# Shaping a minibinder against TssE

The binder covers a stretch of β-strands on TssE, a baseplate subunit of the type VI secretion system, and reaches a helix and a loop near the C-terminus. The surface is chemically mixed, with methionine, alanine and valine set among arginines, glutamates and a histidine.

Target sequence: MNRAGLYELLTGRFADGRLLEEVPERQHLALSVADHIERLLNCREGALATAAGYGLPDTSLIHANQAVSREQLRSAIVRAVSAHEPRVSEVAVHDRPAAGRPFVPGFRIMCRLRGGGRLEIDGWLAEEGALRLRPRPPAAGGDGA

Starting binder, 63 residues: SKNGVTVFPPDPYESVVAEAKKGIIFRLEPDEPYIVEDFKKNGPIAEAKTLEEAVEVLEELNQ

In silico complex, binder last:
Amino acid sequence: MNRAGLYELLTGRFADGRLLEEVPERQHLALSVADHIERLLNCREGALATAAGYGLPDTSLIHANQAVSREQLRSAIVRAVSAHEPRVSEVAVHDRPAAGRPFVPGFRIMCRLRGGGRLEIDGWLAEEGALRLRPRPPAAGGDGA
Amino acid sequence: SKNGVTVFPPDPYESVVAEAKKGIIFRLEPDEPYIVEDFKKNGPIAEAKTLEEAVEVLEELNQ
């Protein structure tokens, strides 16, 4: 079932500004999941009093440009997504350079969605210390087909 | 699918080329090897030059 989450229902939009009706319905689940993963990974663990485990540990972000810390960041991403995004049944993260930015550390998140389908997200650590995520487009056959 | 492994048609926007209950096969760029990932190990368990070789590994994992 390809449904947006409660966040999109309340706001009426996805993070990129598009309204729910502007996005083909078959893409709603994947885009909603990607939007939540970006919020999740940019939350510091402990910052939400009612969800103390939500987010990433500070140590994962501070040292992400070092080789040992990249493994710790990947593991932290897997744990955070597995624990706090229930619409993802399995997740893997692998290092890669950011597209067009060969010296910026990057990774790809590869998700299996509960109920079927896949989501891949390219990510990198930006200079301001935030993780930037760009979901890879799902097959766009609905509008082009 | 064979032995629980589903192989996908090529797609320039997707790295994952096959999946099973316990893992996946992906290739980040067309000139790189195929990587077999076990979901329980949080890391690659094999690299292969061909998809057929990678599928054999994923089939063994998935048994």

Every structure and outcome here comes from a computational prediction rather than a measurement, so real binding may differ. Each round alters the parent, meaning the best design so far, and is compared with it.

## Round 1: Y13→I + E19→A

Binder Y13 rests against target P137 and hydrogen-bonds through its backbone to R136, while binder E19, on the second strand, forms a salt bridge with target R112. Computed binding drops sharply, and the pair is discarded. The model cannot place the variant reliably. Losing the salt bridge or putting a β-branched residue in the loop could each be responsible.

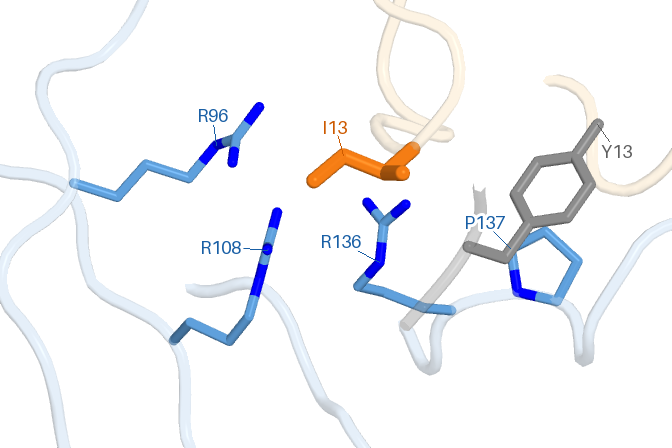
Y13→I near target R136 and P137, with the old side chain in gray, the new one in orange and target residues in blue. Each close-up shows one of several predicted models, with close polar atoms joined by dashes; the text follows the consensus of the predictions, so the two can differ.

## Round 2: L28→I

From a binder loop, L28 touches target H94, R96 and R108. Computed binding is essentially unchanged, so the parent stays. Isoleucine keeps H94 and R108 but not R96, and binder F39 loses touch with target V91. A similar aliphatic side chain appears to serve about as well.

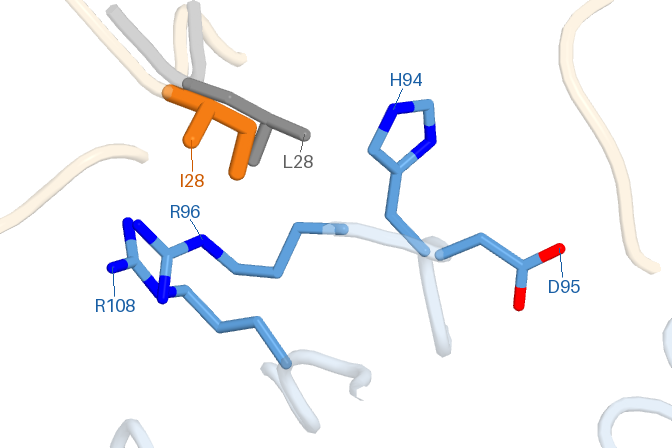
L28→I beside target H94, R96 and R108.

## Round 3: F39→Y

The binder's loop residue F39 lies against target E90, V91 and R112. The change is expected to hurt, and phenylalanine is retained. No dependable bound arrangement emerges. Tyrosine adds only a hydroxyl, which suggests that the site lacks room or a suitable partner for that group.

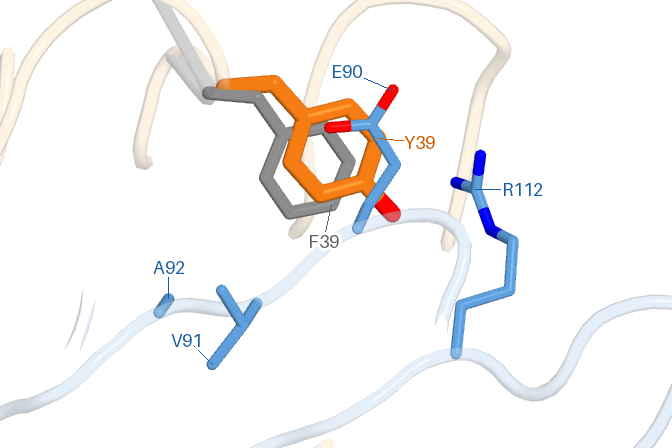
F39→Y laid onto the parent's pose, with target E90, V91 and R112.

## Round 4: E14→M + S15→L

In a binder loop, E14 pairs with target R118, and S15 hydrogen-bonds to target R108 and E120, also reaching E120 through its backbone. The variant is far inferior by the score and is dropped. Its placement is uncertain. Nonpolar side chains cannot replace the polar side-chain bonds, a plausible cause, though this round cannot divide the blame.

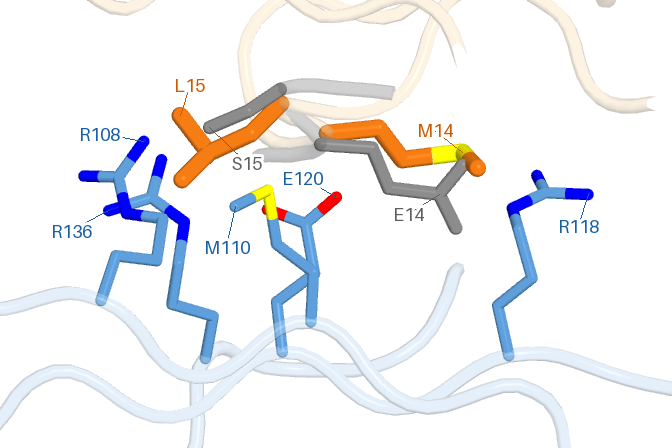
E14→M + S15→L overlaid on the parent's pose, near target R108, R118 and E120.

## Round 5: Y13→M + E37→W

Binder Y13 contacts target R136 and P137, and binder E37, on the fourth strand, touches target A92. Together the changes are expected to help, and this variant becomes the parent.

M13 preserves the tyrosine's contacts, while W37 covers target V93 as well as A92. Elsewhere, binder L28 gains target M110, binder E29 loses its salt bridge to target R96, and binder F39 leaves target V91. A broad indole probably suits this nonpolar patch better than a carboxylate, but neither change is tested alone.

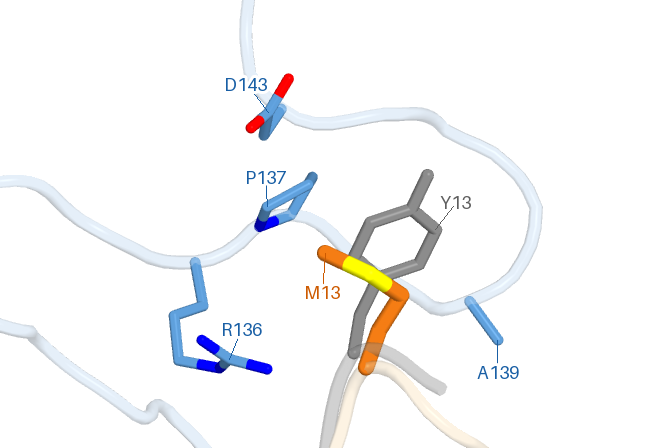
Y13→M beside target R136, P137 and A139.

## Round 6: E14→L + F26→L

Binder E14 makes the salt bridge to target R118, and binder F26, on the third strand, lies across target H94 and M110. Computed binding falls steeply, leaving the parent in place. The prediction settles on no trustworthy complex. Leucine may cover too little of the area under the ring, the loss of a polar partner for R118 may matter, or both.

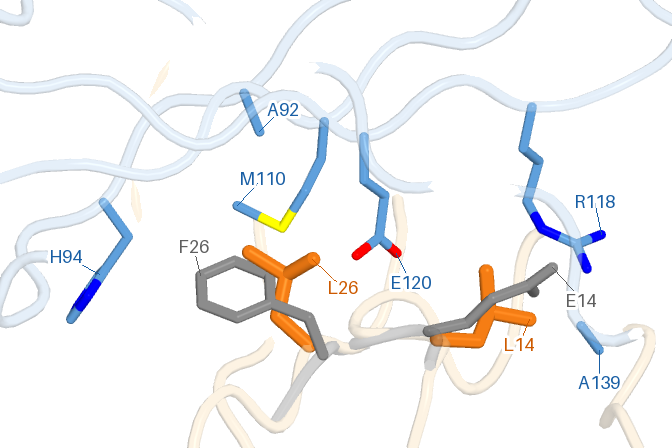
E14→L + F26→L laid onto the parent's pose, with target H94, M110 and R118.

## Round 7: V16→K

The binder's loop residue V16 nestles against target M110 and R118, with a backbone hydrogen bond to E120. Lysine is expected to hurt badly and is not kept. The binder no longer docks convincingly. A long, positive side chain probably fits poorly in a compact site beside an arginine.

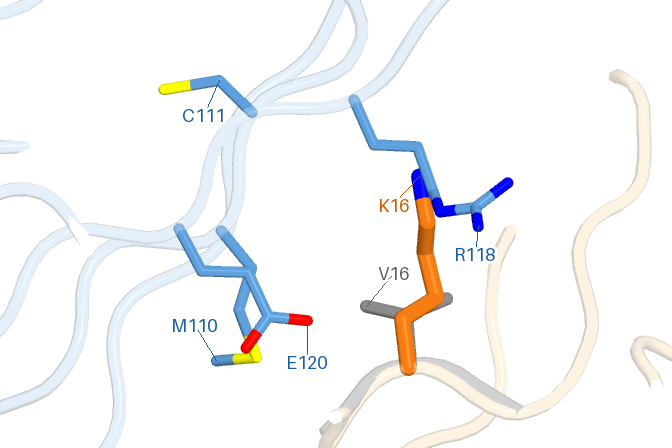
V16→K superimposed on the parent's pose, among target M110, R118 and E120.

## Round 8: W37→L + F39→Y

Binder W37 covers target A92 and V93, and binder F39 now touches target E90 and R112. By the score, the pair is far inferior to the parent, which stays. There is no reliable complex to inspect. Tyrosine was already unfavorable in round 3, and shrinking the tryptophan may add to that cost.

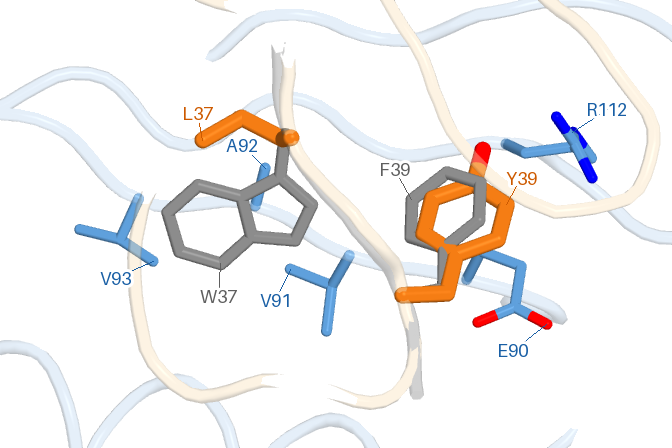
W37→L + F39→Y laid onto the parent's pose, with target E90, A92, V93 and R112.

## Round 9: F39→K

The ring of binder F39 sits against the oppositely charged target residues E90 and R112. With lysine, computed binding goes down a long way, and the change is dropped. The binder's position becomes uncertain. Although lysine could in principle pair with E90, losing the ring and bringing positive charge near R112 probably cost more.

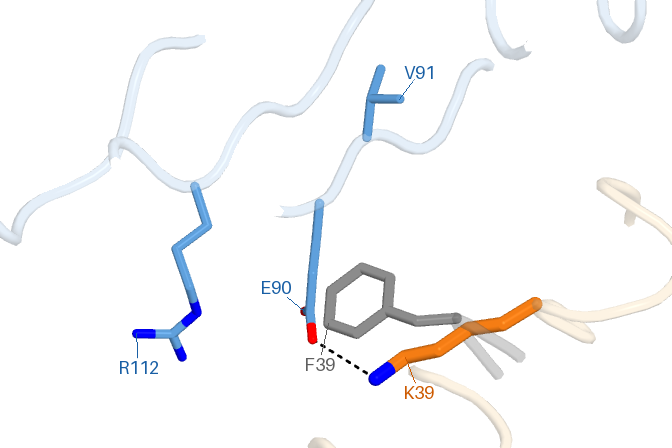
F39→K next to target E90, V91 and R112.

## Round 10: S15→L

Binder S15, the hydrogen-bond partner of target R108 and E120, now changes alone. This is expected to hurt severely, so serine remains. The model finds no convincing fit, probably because leucine removes the hydroxyl and adds bulk between charged groups. This change could have been enough to cause the result in round 4.

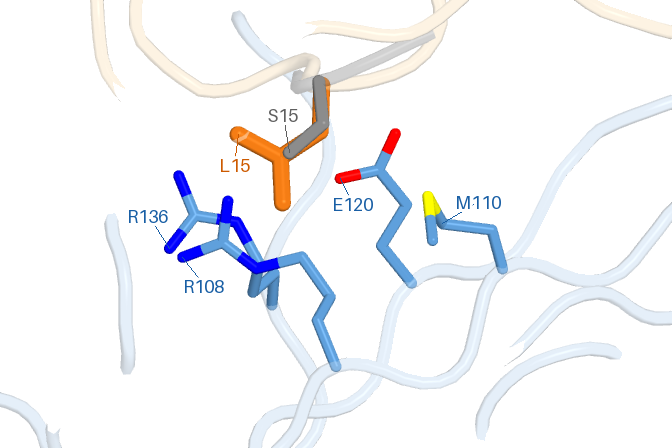
S15→L overlaid on the parent's pose, near target R108, M110 and E120.

## Round 11: F39→M

Binder F39, against target E90 and R112, gives way to a flexible nonpolar side chain. The result is inferior by the score and is set aside. M39 touches only E90, and binder A20 loses its backbone hydrogen bond to target R112. Binder S15 gains contact with target M110 and binder E29 again pairs with target R96, but these gains apparently do not offset the reduced contact with R112.

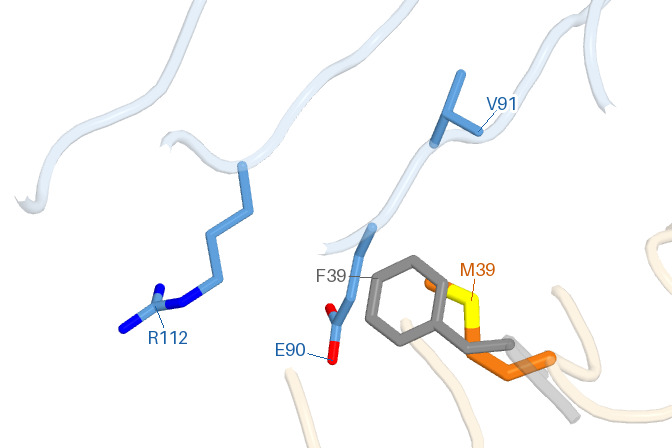
F39→M with target E90, V91 and R112.

## Round 12: M13→N + K21→R

Binder M13 touches target P137 and bonds through its backbone to R136, while binder K21, in another loop, only grazes target R112. Computed binding goes up, and both changes pass into the parent. N13 keeps the backbone bond but loses P137, and R21 remains at the fringe of R112. These contacts do not explain the gain.

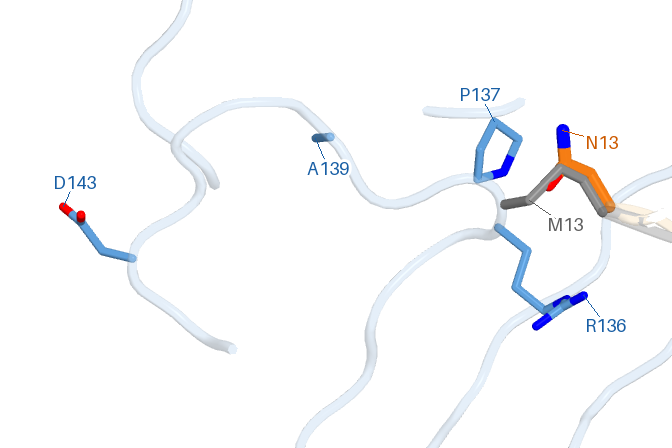
M13→N near target R136, P137 and A139.

## Round 13: L28→T + W37→I

Binder L28 leans on target H94, R96 and R108, and binder W37 on target A92 and V93. The pair is expected to hurt greatly and is discarded. No credible binding mode remains. Both replacements are smaller and β-branched, so lost nonpolar coverage at either site is a reasonable guess.

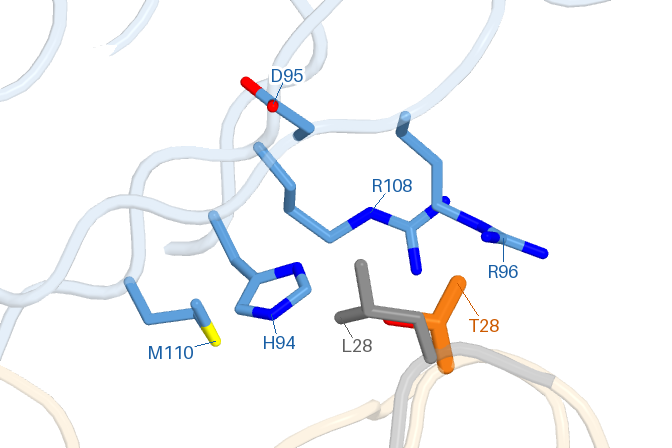
L28→T laid onto the parent's pose, with target H94, R96 and R108.

## Round 14: V16→H

Binder V16 contacts target M110 and R118 with its side chain and E120 with its backbone. Histidine is far inferior by the score, so valine stays. H16 retains R118 and the backbone bond but loses M110, while binder E14 and E19 gain packing against target R118 and R112, respectively. Taken with round 7, this suggests that larger, more polar residues cannot reproduce valine's fit against the methionine.

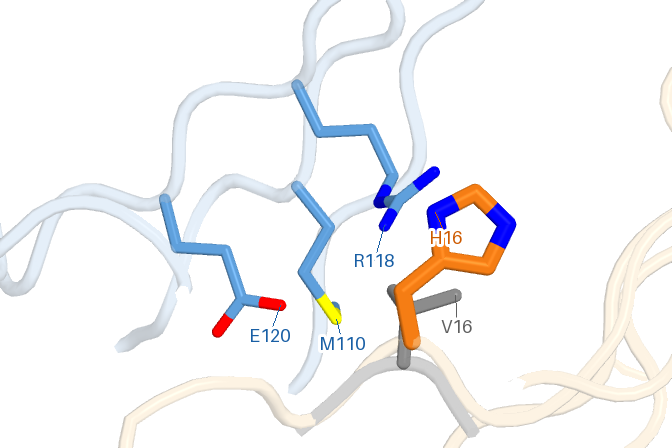
V16→H among target M110, R118 and E120.

## Round 15: F39→E

A carboxylate replaces the ring of binder F39 beside target E90 and R112. Computed binding plunges, and the parent stands. The model cannot locate the binder with confidence. Repulsion from E90 may contribute, but since both charges fare badly here, loss of the ring's nonpolar surface is the simpler explanation.

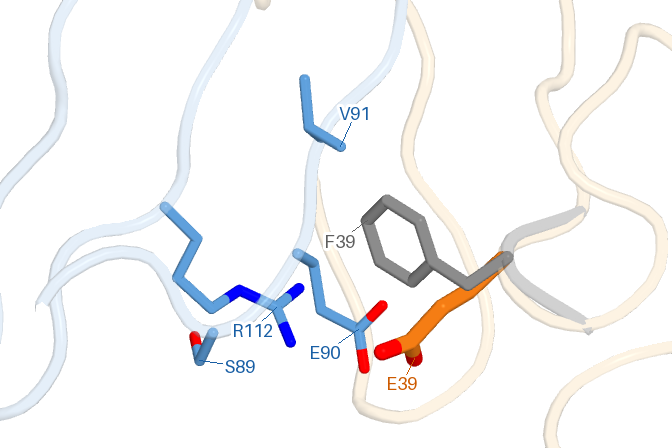
F39→E superimposed on the parent's pose, beside target E90, V91 and R112.

## Round 16: R21→K + L28→E

Binder R21 just brushes target R112, whereas binder L28 rests on target H94, R96 and R108. This combination is expected to hurt and is not carried forward. K21 skims target E90 and R112, and E28 keeps H94 and R96 but loses R108. Binder N13 and I24 pick up target P137 and M110, respectively.

The glutamate forms no salt bridge despite the nearby arginines, so it may be a poor trade for leucine. Reversing part of round 12 could also contribute.

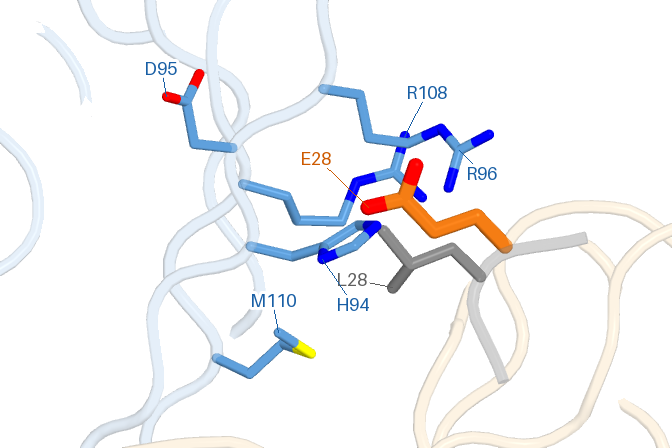
L28→E with target H94, R96 and R108.

## Round 17: E14→S

Binder E14 holds the salt bridge to target R118. The serine variant is superior by the score and becomes the parent. S14 hydrogen-bonds to R118, while binder N13 gains contact with target P137 and gives up its backbone bond to R136. A short polar side chain may let the loop settle differently while still engaging the arginine.

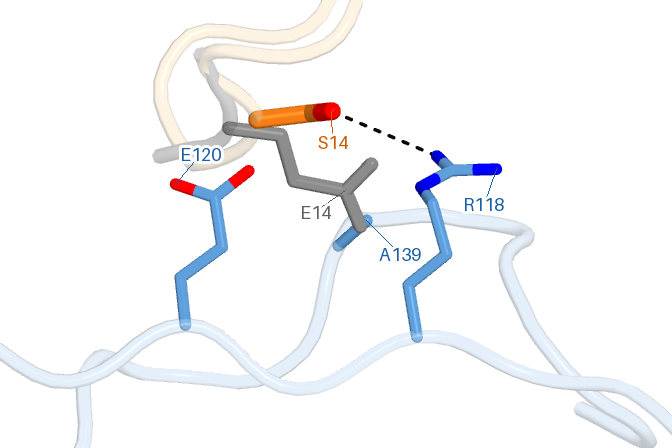
E14→S near target R118, E120 and A139.

## Round 18: F8→L + L28→F

Binder F8, on the first strand, lies against target R118, and binder L28 touches target H94, R96, R108 and M110. Computed binding goes down, so the parent is kept. L8 hardly reaches R118, whereas F28 keeps the leucine's partners. Binder P12 and S14 lose their hydrogen bonds to target R136 and R118, respectively, and binder W37 loses a contact with target V78. Reduced contact with R118 is a plausible cause, though the larger ring at position 28 might also shift the binder.

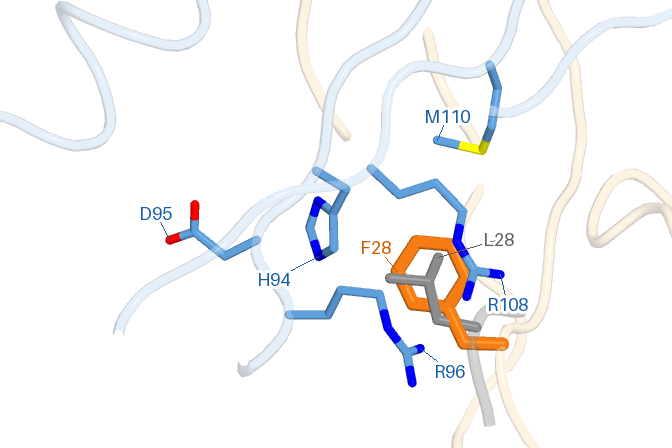
L28→F beside target H94, R96, R108 and M110.

## What this target wants from a binder

The best design comes from round 17. It carries Y13→N + E14→S + K21→R + E37→W and is far superior to the start by the score.

Final sequence: SKNGVTVFPPDPNSSVVAEARKGIIFRLEPDEPYIVWDFKKNGPIAEAKTLEEAVEVLEELNQ

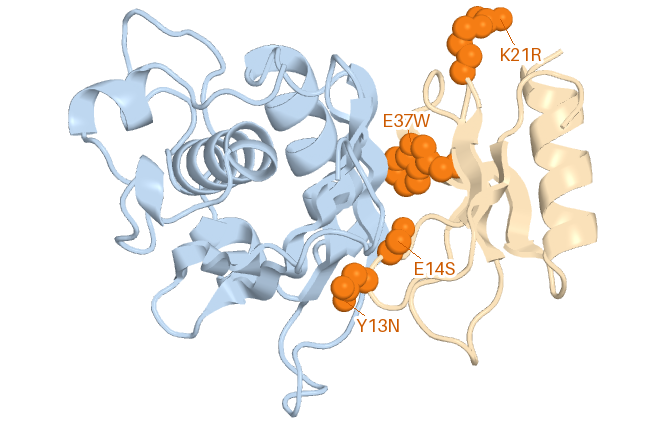
The whole final complex, with the target in pale blue, the binder in pale orange and side chains that differ from the start as orange spheres.

In this confidently modelled interface, one binder loop supplies most of the hydrogen bonds. D11, P12 and N13 engage the target's loop from R136 to A140, S14 bonds to target R118, and S15 to target R108 and E120. The predictions favor small polar side chains at positions 14 and 15, followed by compact, nonpolar V16 against target M110. Position 13 appears more tolerant, since tyrosine, methionine and asparagine all occur in parents.

Over the target's strands, the predictions favor nonpolar coverage, even beside charged residues: phenylalanine at binder position 39 against target E90, and leucine or isoleucine at 28 against target H94 and R108. Binder W37 over target V78, A92 and V93, binder F26 on target H94 and M110, and binder F8 on target R118 also look worth keeping, as does the salt bridge from binder E19 to target R112. The evidence for these four comes only from paired changes.

The predictions argue against leucine at binder position 15, lysine or histidine at 16, and every replacement tried at 39, especially the charged ones. They also caution against choosing residues by charge alone, since serine outperforms glutamate beside target R118 even though it gives up a salt bridge.